User: I want to understand what a nanobody needs in order to hold on to one particular surface. The target is the ferrous iron-binding domain of a desulfoferrodoxin from Candidatus Portnoybacteria. Which part of it does the binder cover? Here are the two chains, numbered straight along each sequence.
Target: MLISFPENPEKLTAFEKMHIPAVWLLGSQIKVTVGEKPHLMMPNHFIEWIELYDGEECLARVELRPQQKAEFIVDIGGRVGYFKARALCSQHGLWQSGWR
Starting nanobody: QVQLQESGGGTVQPGGSLKLSCSAAPEGILSKLDMGWFRQAPGQEREFVAGIDRSGRATYYADSVKGRFTISRDNAMNAVYLQMNSVKAEDTAVYYCAADNKGYVSLSRSDYKYWGQGTQVTVSS

Advisor: It covers two target strands, L59 to L64 and E71 to D75, plus the loop between them, R65 to K69. The surface is mixed. V62, L64 and F72 offer greasy patches, while R61, E63, K69, E71 and D75 bring charge. The binder's CDR3 runs beside the first strand, where V105 and L107 make backbone-to-backbone hydrogen bonds. Its CDR2 reaches the second strand and the loop, with Y60 resting on V62, L64 and Q68. Two framework residues help: D63 sits against K69 and hydrogen-bonds to Q68 through its backbone, and K66 forms a salt bridge with E71. All of this, structures and binding effects alike, is computed rather than measured, and may be wrong.

User: Take that starting design as the baseline. Suppose someone swapped in K32R+D111S, one change in CDR1 and one in CDR3. Would that be an upgrade for binding?

Advisor: No, a large downgrade, by prediction. In the baseline, K32 has no steady contact with the target, and D111 sits near the target's E63, two negative charges close together. Serine removes that clash of charge, so the loss is surprising. The model no longer settles on a placement for the binder, so there are no new contacts to read, and the old ones don't explain the result. The baseline stays as it was.

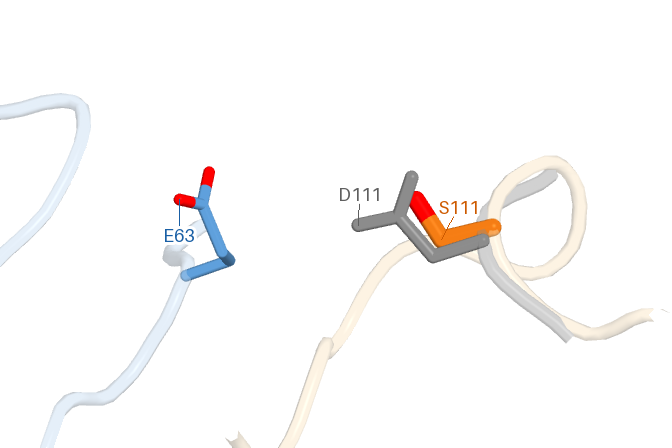
D111S near the target's E63, laid onto the earlier design's pose, with the old side chain in gray, the new one in orange and the target in blue. Dashes in these pictures mark polar contacts in a single prediction; the description keeps to bonds found in a majority of the models.

User: Now V105I+S108Y+D111R, all in CDR3. Does this variant lose affinity for the target?

Advisor: No, it is predicted to gain affinity, and it becomes the new baseline. I105 keeps what V105 had: backbone hydrogen bonds with R61 and E63, and a greasy contact with V62. S108 touched only R65, whereas Y108 also reaches E63 and L64, and its side chain hydrogen-bonds to the backbone of L64. At 111, a negative charge near E63 gives way to a positive one that forms a salt bridge with it. Elsewhere, S106 gains a hydrogen bond to E63, and R57 now rests against D75. The new contacts at 108 and 111 probably help, but the three changes came together, so none can claim the credit.

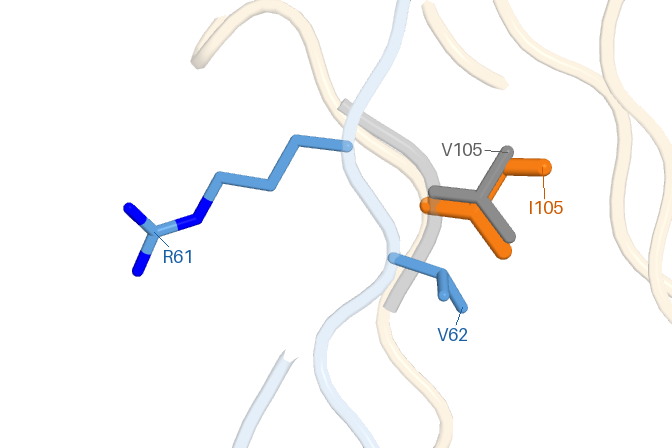
V105I beside the target's R61 and V62.

User: What would you expect if D53F+Y104R+I105T were applied to the binder and then tested against the target? The first is in CDR2, the others in CDR3.

Advisor: Expect much weaker binding, if the prediction holds. D53 only grazes L59 and A60, so it has little to lose. Y104 lies against R61 and E63, and I105 covers V62. Threonine is more polar than isoleucine and suits greasy V62 less, while arginine at 104 puts a positive charge beside the target's own R61. Either could contribute, but the predicted placement falls apart and the changes can't be separated. The baseline is unchanged.

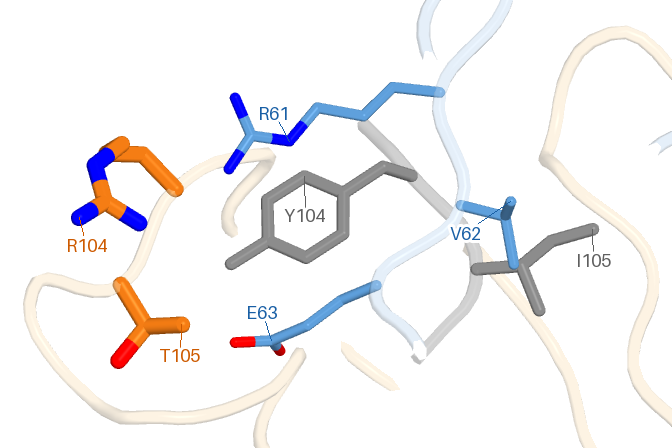
Y104R and I105T near the target's R61, V62 and E63, laid onto the earlier design's pose.

User: Suppose someone swapped in T59V+I105V+L107Y. Would that be an upgrade for binding?

Advisor: No, a steep downgrade in the predictions. T59, in CDR2, shares a backbone hydrogen bond with the target's I73. L107 does the same with E63 and covers L64, R65 and Q68. Valine at 105 is what the starting design carried, with the same contacts as isoleucine, so it is an unlikely culprit by itself. Suspicion falls more on T59V or L107Y, the latter trading a greasy side chain for a bulkier, more polar one. With no dependable pose to inspect, that stays a guess, and the baseline is kept.

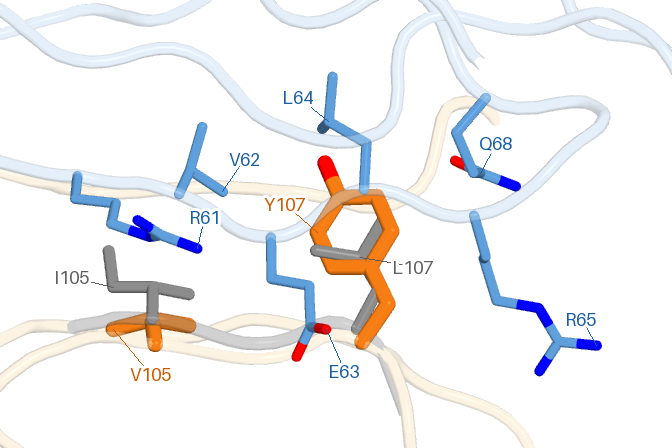
L107Y and I105V near the target's V62, E63, L64 and Q68, laid onto the earlier design's pose.

User: Does the Y104G+S106G+Y108S variant lose affinity for the target? It trims three side chains in CDR3.

Advisor: Yes, a great deal of affinity is lost, according to the model. Y104 leans on R61 and E63, S106 hydrogen-bonds to E63, and Y108 covers E63, L64 and R65 while bonding to the backbone of L64. Glycine has no side chain to offer, and serine is far smaller than tyrosine, so lost contact is a likely reason. The binder's position becomes uncertain, so the damage can't be shared out among the three. The earlier baseline carries on.

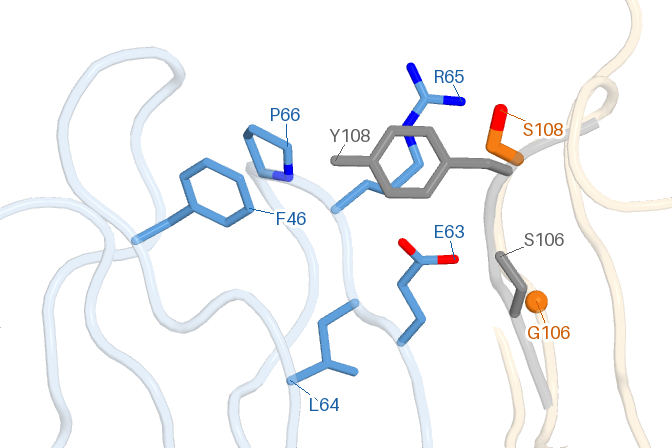
Y108S and S106G near the target's E63, L64 and R65, laid onto the earlier design's pose.

User: What would you expect if Y60W+Y104K+I105L were applied and then tested against the target?

Advisor: Expect far weaker binding, as predicted. Y60, in CDR2, sits over V62, L64 and Q68, and its side chain hydrogen-bonds to the backbone of K69. Tryptophan is still aromatic but larger, and leucine is as greasy as isoleucine but shaped differently. Lysine is the sharpest switch, placing a positive charge near R61. Since the modelled complex has no clear arrangement, it can't show which change matters most. The baseline stands.

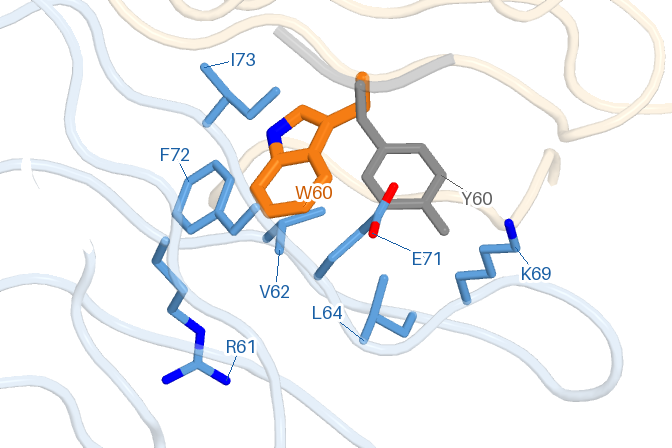
Y60W near the target's V62, L64 and K69, laid onto the earlier design's pose.

User: Suppose someone swapped in I105T+R111F. Would that be an upgrade?

Advisor: No, a marked downgrade is predicted. I105 covers V62, and R111 both touches E63 and forms a salt bridge with it. Phenylalanine has no charge to pair with E63, and threonine is a more polar neighbour for V62. Those losses fit the result, though the pair can't be split and the model gives no trustworthy pose. The baseline doesn't move.

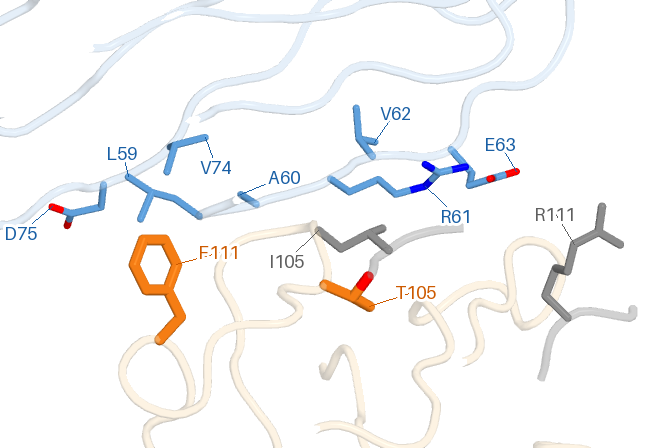
I105T and R111F near the target's R61, V62 and E63.

User: Does the R57Y+Y60H+Y104H variant lose affinity for the target? Two of these changes are in CDR2.

Advisor: Yes, heavily, in the model's view. R57 shares a backbone hydrogen bond with D75 and rests against it, and tyrosine gives up the positive charge beside that acidic residue. Histidine at 60 and 104 is smaller and more polar than tyrosine, so it may cover less of the surface. Which loss dominates is unknown, as the binder has no firm predicted position. The previous baseline remains.

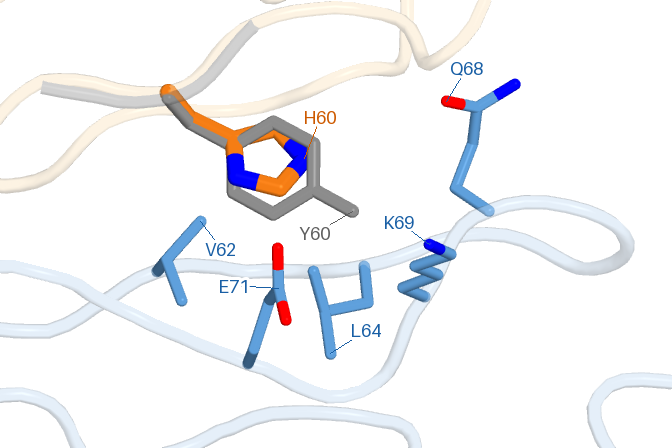
Y60H near the target's V62, L64, Q68 and K69, laid onto the earlier design's pose.

User: What would you expect if Y60K+Y104R were applied and tested?

Advisor: Expect much weaker binding, on the computed evidence. Both changes replace an aromatic ring with a flexible, positively charged chain. At 60 that charge would sit near the target's K69, and at 104 near R61, so like charges are a reasonable suspect. The model can't fix how this variant sits, and the two effects stay tangled. The baseline is retained.

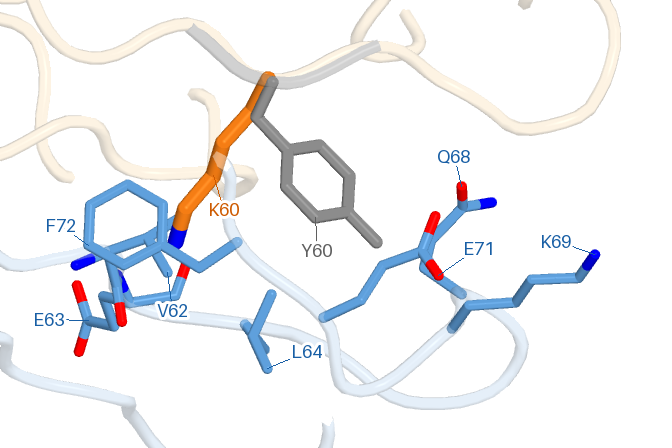
Y60K near the target's V62, L64, Q68 and K69, laid onto the earlier design's pose.

User: Suppose someone swapped in Y104S+I105L+S106Q, three neighbours in CDR3. Would that be an upgrade for binding?

Advisor: No, a big downgrade by prediction. Serine at 104 is much too small to replace tyrosine's contact with R61 and E63. Leucine at 105 stays greasy, and glutamine at 106 stays polar but is longer than the serine that bonds to E63. The shrinkage at 104 may matter most, but nothing here isolates it, and the interface can't be read with any assurance. The baseline holds.

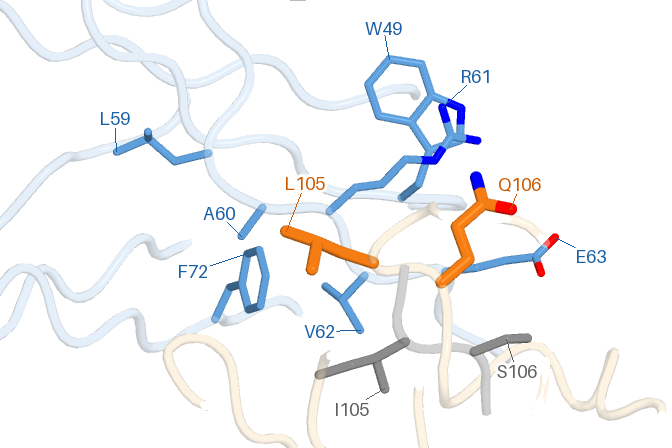
I105L and S106Q near the target's R61, V62 and E63, laid onto the earlier design's pose.

User: Does the R57K+S106T+R111P variant lose affinity for the target?

Advisor: Yes, a large loss is predicted. Lysine keeps the positive charge near D75, and threonine keeps a hydroxyl near E63, so those two look mild. Proline at 111 gives up the charge that pairs with E63, which makes it the likeliest offender. That is inference only, because the predicted complex is too uncertain to show what happened. The baseline is left alone.

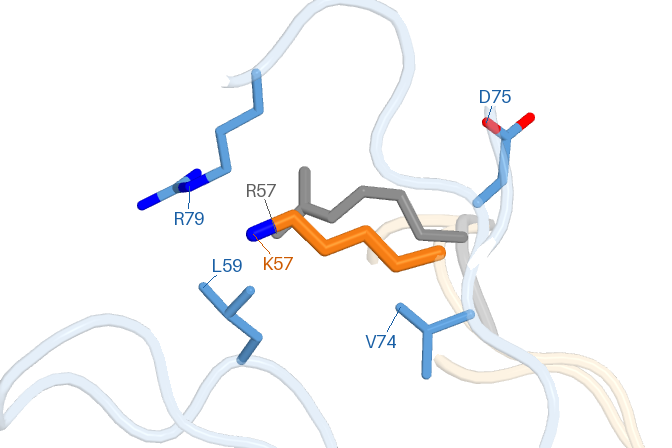
R57K near the target's D75 and R79, laid onto the earlier design's pose.

User: What would you expect if A58L+Y108S+R111D were applied and tested?

Advisor: Expect far weaker binding, likely. A58 is a small CDR2 residue set against F72, and leucine is bulkier. Y108S gives up a broad contact with E63, L64 and R65, and R111D puts a negative charge back near E63. Like charges there could well hurt, but the three changes are inseparable in this variant and its placement is unclear. The baseline stays.

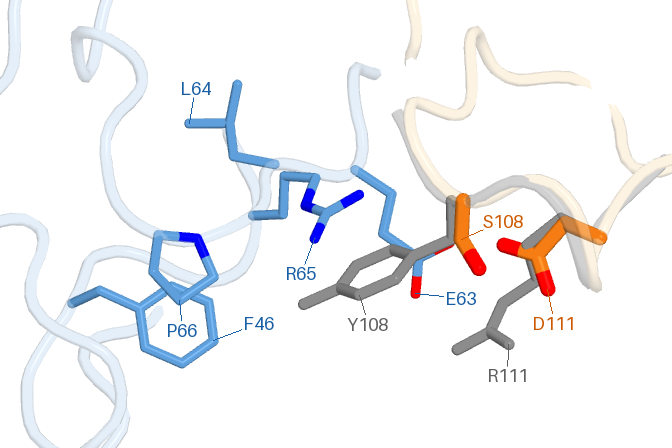
Y108S and R111D near the target's E63, L64 and R65, laid onto the earlier design's pose.

User: Suppose someone swapped in Y104W+S106Y, two larger aromatic side chains. Would that be an upgrade?

Advisor: No, the predictions call it a severe downgrade. Y104 lies on R61 and E63, while the small S106 touches E63 and hydrogen-bonds to it. Tryptophan keeps an aromatic ring at 104, so aromaticity is evidently not enough to save this variant. The added bulk, particularly at 106, may be hard to fit. The model finds no reliable pose to confirm that, and the baseline is kept.

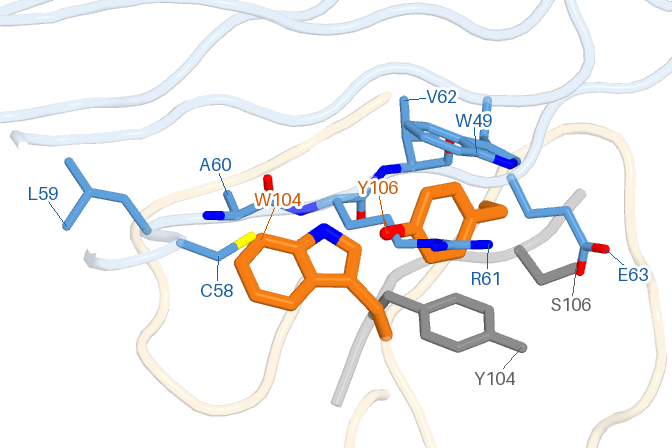
Y104W and S106Y near the target's R61, V62 and E63, laid onto the earlier design's pose.

User: Does the R109E+S110E variant lose affinity for the target? Both positions are in CDR3, between Y108 and R111.

Advisor: No, it is predicted to gain affinity, and it becomes the new baseline. Neither residue has a steady contact with the target before or after, although the pair swaps a positive and a neutral side chain for two negative ones. The contacts don't explain the gain, and the two changes weren't tried apart.

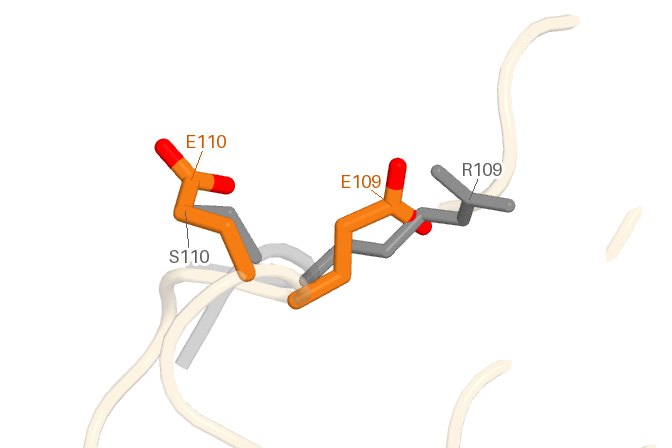
R109E and S110E, with no target residue close enough to be drawn.

User: What would you expect if L33Y+D53N were applied to this baseline and tested?

Advisor: Expect roughly unchanged binding, by prediction. L33, in CDR1, has no steady contact with the target, and neither does its tyrosine replacement. At 53, in CDR2, asparagine grazes L59 and A60 just as aspartate did. R57 gains a side-chain hydrogen bond to the backbone of D75, with no clear benefit overall. These changes aren't carried forward.

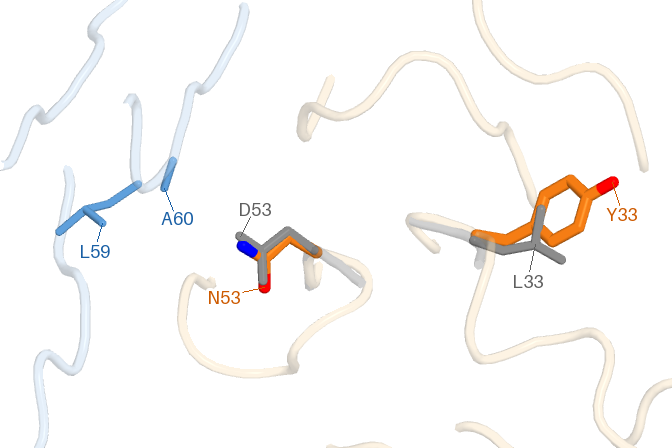
D53N and L33Y, with the target's L59 and A60.

User: Suppose someone swapped in Y60P+S106W+L107T. Would that be an upgrade for binding?

Advisor: No, a drastic downgrade is predicted. Proline can't supply the ring that Y60 lays on V62, L64 and Q68, or its hydrogen bond to the backbone of K69. Threonine is smaller and more polar than the leucine that covers L64, and tryptophan is far larger than serine. Each is a plausible problem, but the model offers no definite pose for judging between them. The baseline is unaltered.

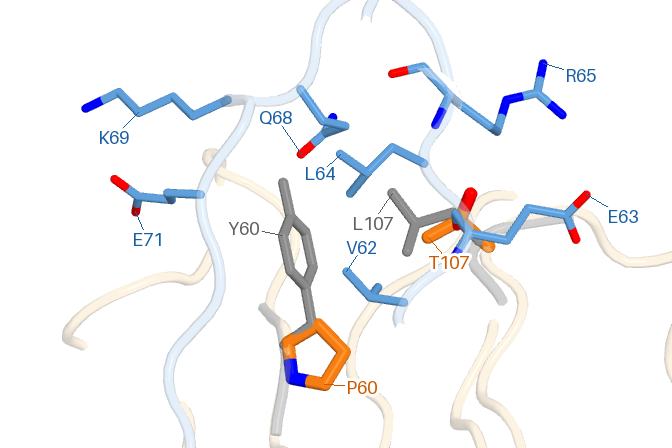
Y60P and L107T near the target's V62, L64, Q68 and K69, laid onto the earlier design's pose.

User: Does the R57H+I105Q variant lose affinity for the target?

Advisor: Yes, much of it, if the model is right. Glutamine is polar where I105 meets greasy V62, a likely mismatch. Histidine is smaller than arginine and less reliably charged next to D75. Both contacts could suffer, but the two changes are untested singly and the pose is lost. The baseline remains in place.

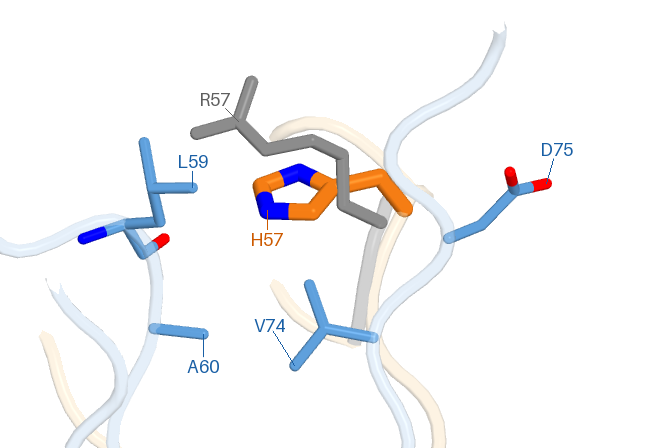
R57H near the target's V74 and D75, laid onto the earlier design's pose.

User: What would you expect if Y108S+R111D were applied, without A58L this time?

Advisor: Expect far weaker binding, again by prediction. So this pair is enough for a large loss without A58L. Here the binder's placement survives, and the contacts can be compared. S108 touches only R65, losing E63, L64 and the hydrogen bond to L64's backbone. D111 has no steady contact, so the salt bridge with E63 is gone. S106 also loses its hydrogen bond to E63, D63 its backbone bond to Q68, and Y60 its contact with Q68. The smaller side chain and the reversed charge both fit the loss, but their shares remain unknown. The baseline stays.

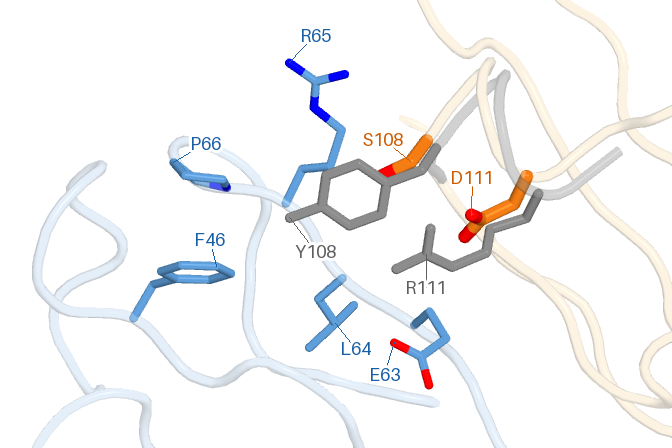
Y108S and R111D near the target's E63, L64 and R65.

User: So which design comes out best overall?

Advisor: The starting design with V105I+S108Y+D111R+R109E+S110E, which is the current baseline. It is predicted to bind far better than the starting design, and its modelled interface is held with moderate confidence.
Best design: QVQLQESGGGTVQPGGSLKLSCSAAPEGILSKLDMGWFRQAPGQEREFVAGIDRSGRATYYADSVKGRFTISRDNAMNAVYLQMNSVKAEDTAVYYCAADNKGYISLYEERYKYWGQGTQVTVSS

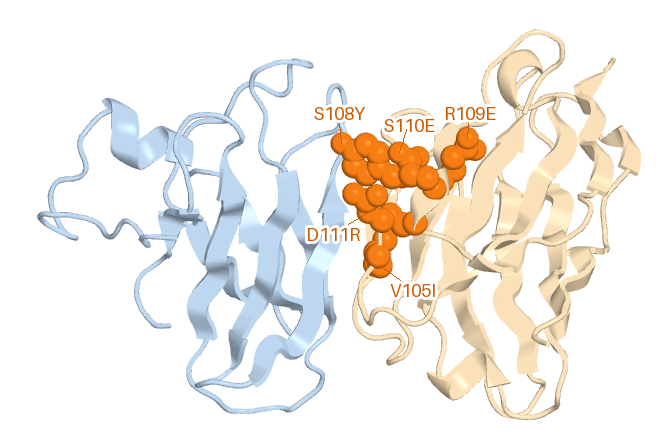
The whole final complex, with the target in pale blue, the binder in pale orange and the side chains that differ from the start as orange spheres.

User: What does this target want from a binder, then?

Advisor: The predictions favor a CDR3 that runs along the R61 to E63 strand and a CDR2 that holds D75, F72 and the loop. At 105, they favor valine or isoleucine against V62. Threonine, glutamine and leucine all appear in losing variants, though never alone. At 107, keep leucine over L64, since tyrosine and threonine appear only in losses. At 108 and 111, tyrosine and arginine look like a good pair, one covering L64 and R65, the other answering E63's charge. Avoid a return to serine and aspartate together.

Keep tyrosine at 60 and 104. Every replacement tried, including tryptophan, came in a variant predicted to be much worse, always with other changes. The same caution covers R57 beside D75, where even lysine features in a loss, and S106 beside E63, where smaller, longer and bulkier side chains all do. A58 and T59 are best left alone too, on thinner evidence. D63 and K66 were never varied, but their contacts argue for keeping them.

Away from the contacts, glutamates at 109 and 110 are favored together for reasons the interface doesn't show, and 33 and 53 seem to tolerate tyrosine and asparagine. The broad lesson is to match greasy with greasy and charge with opposite charge, and to change one contact residue at a time, so that a loss can be traced to its cause.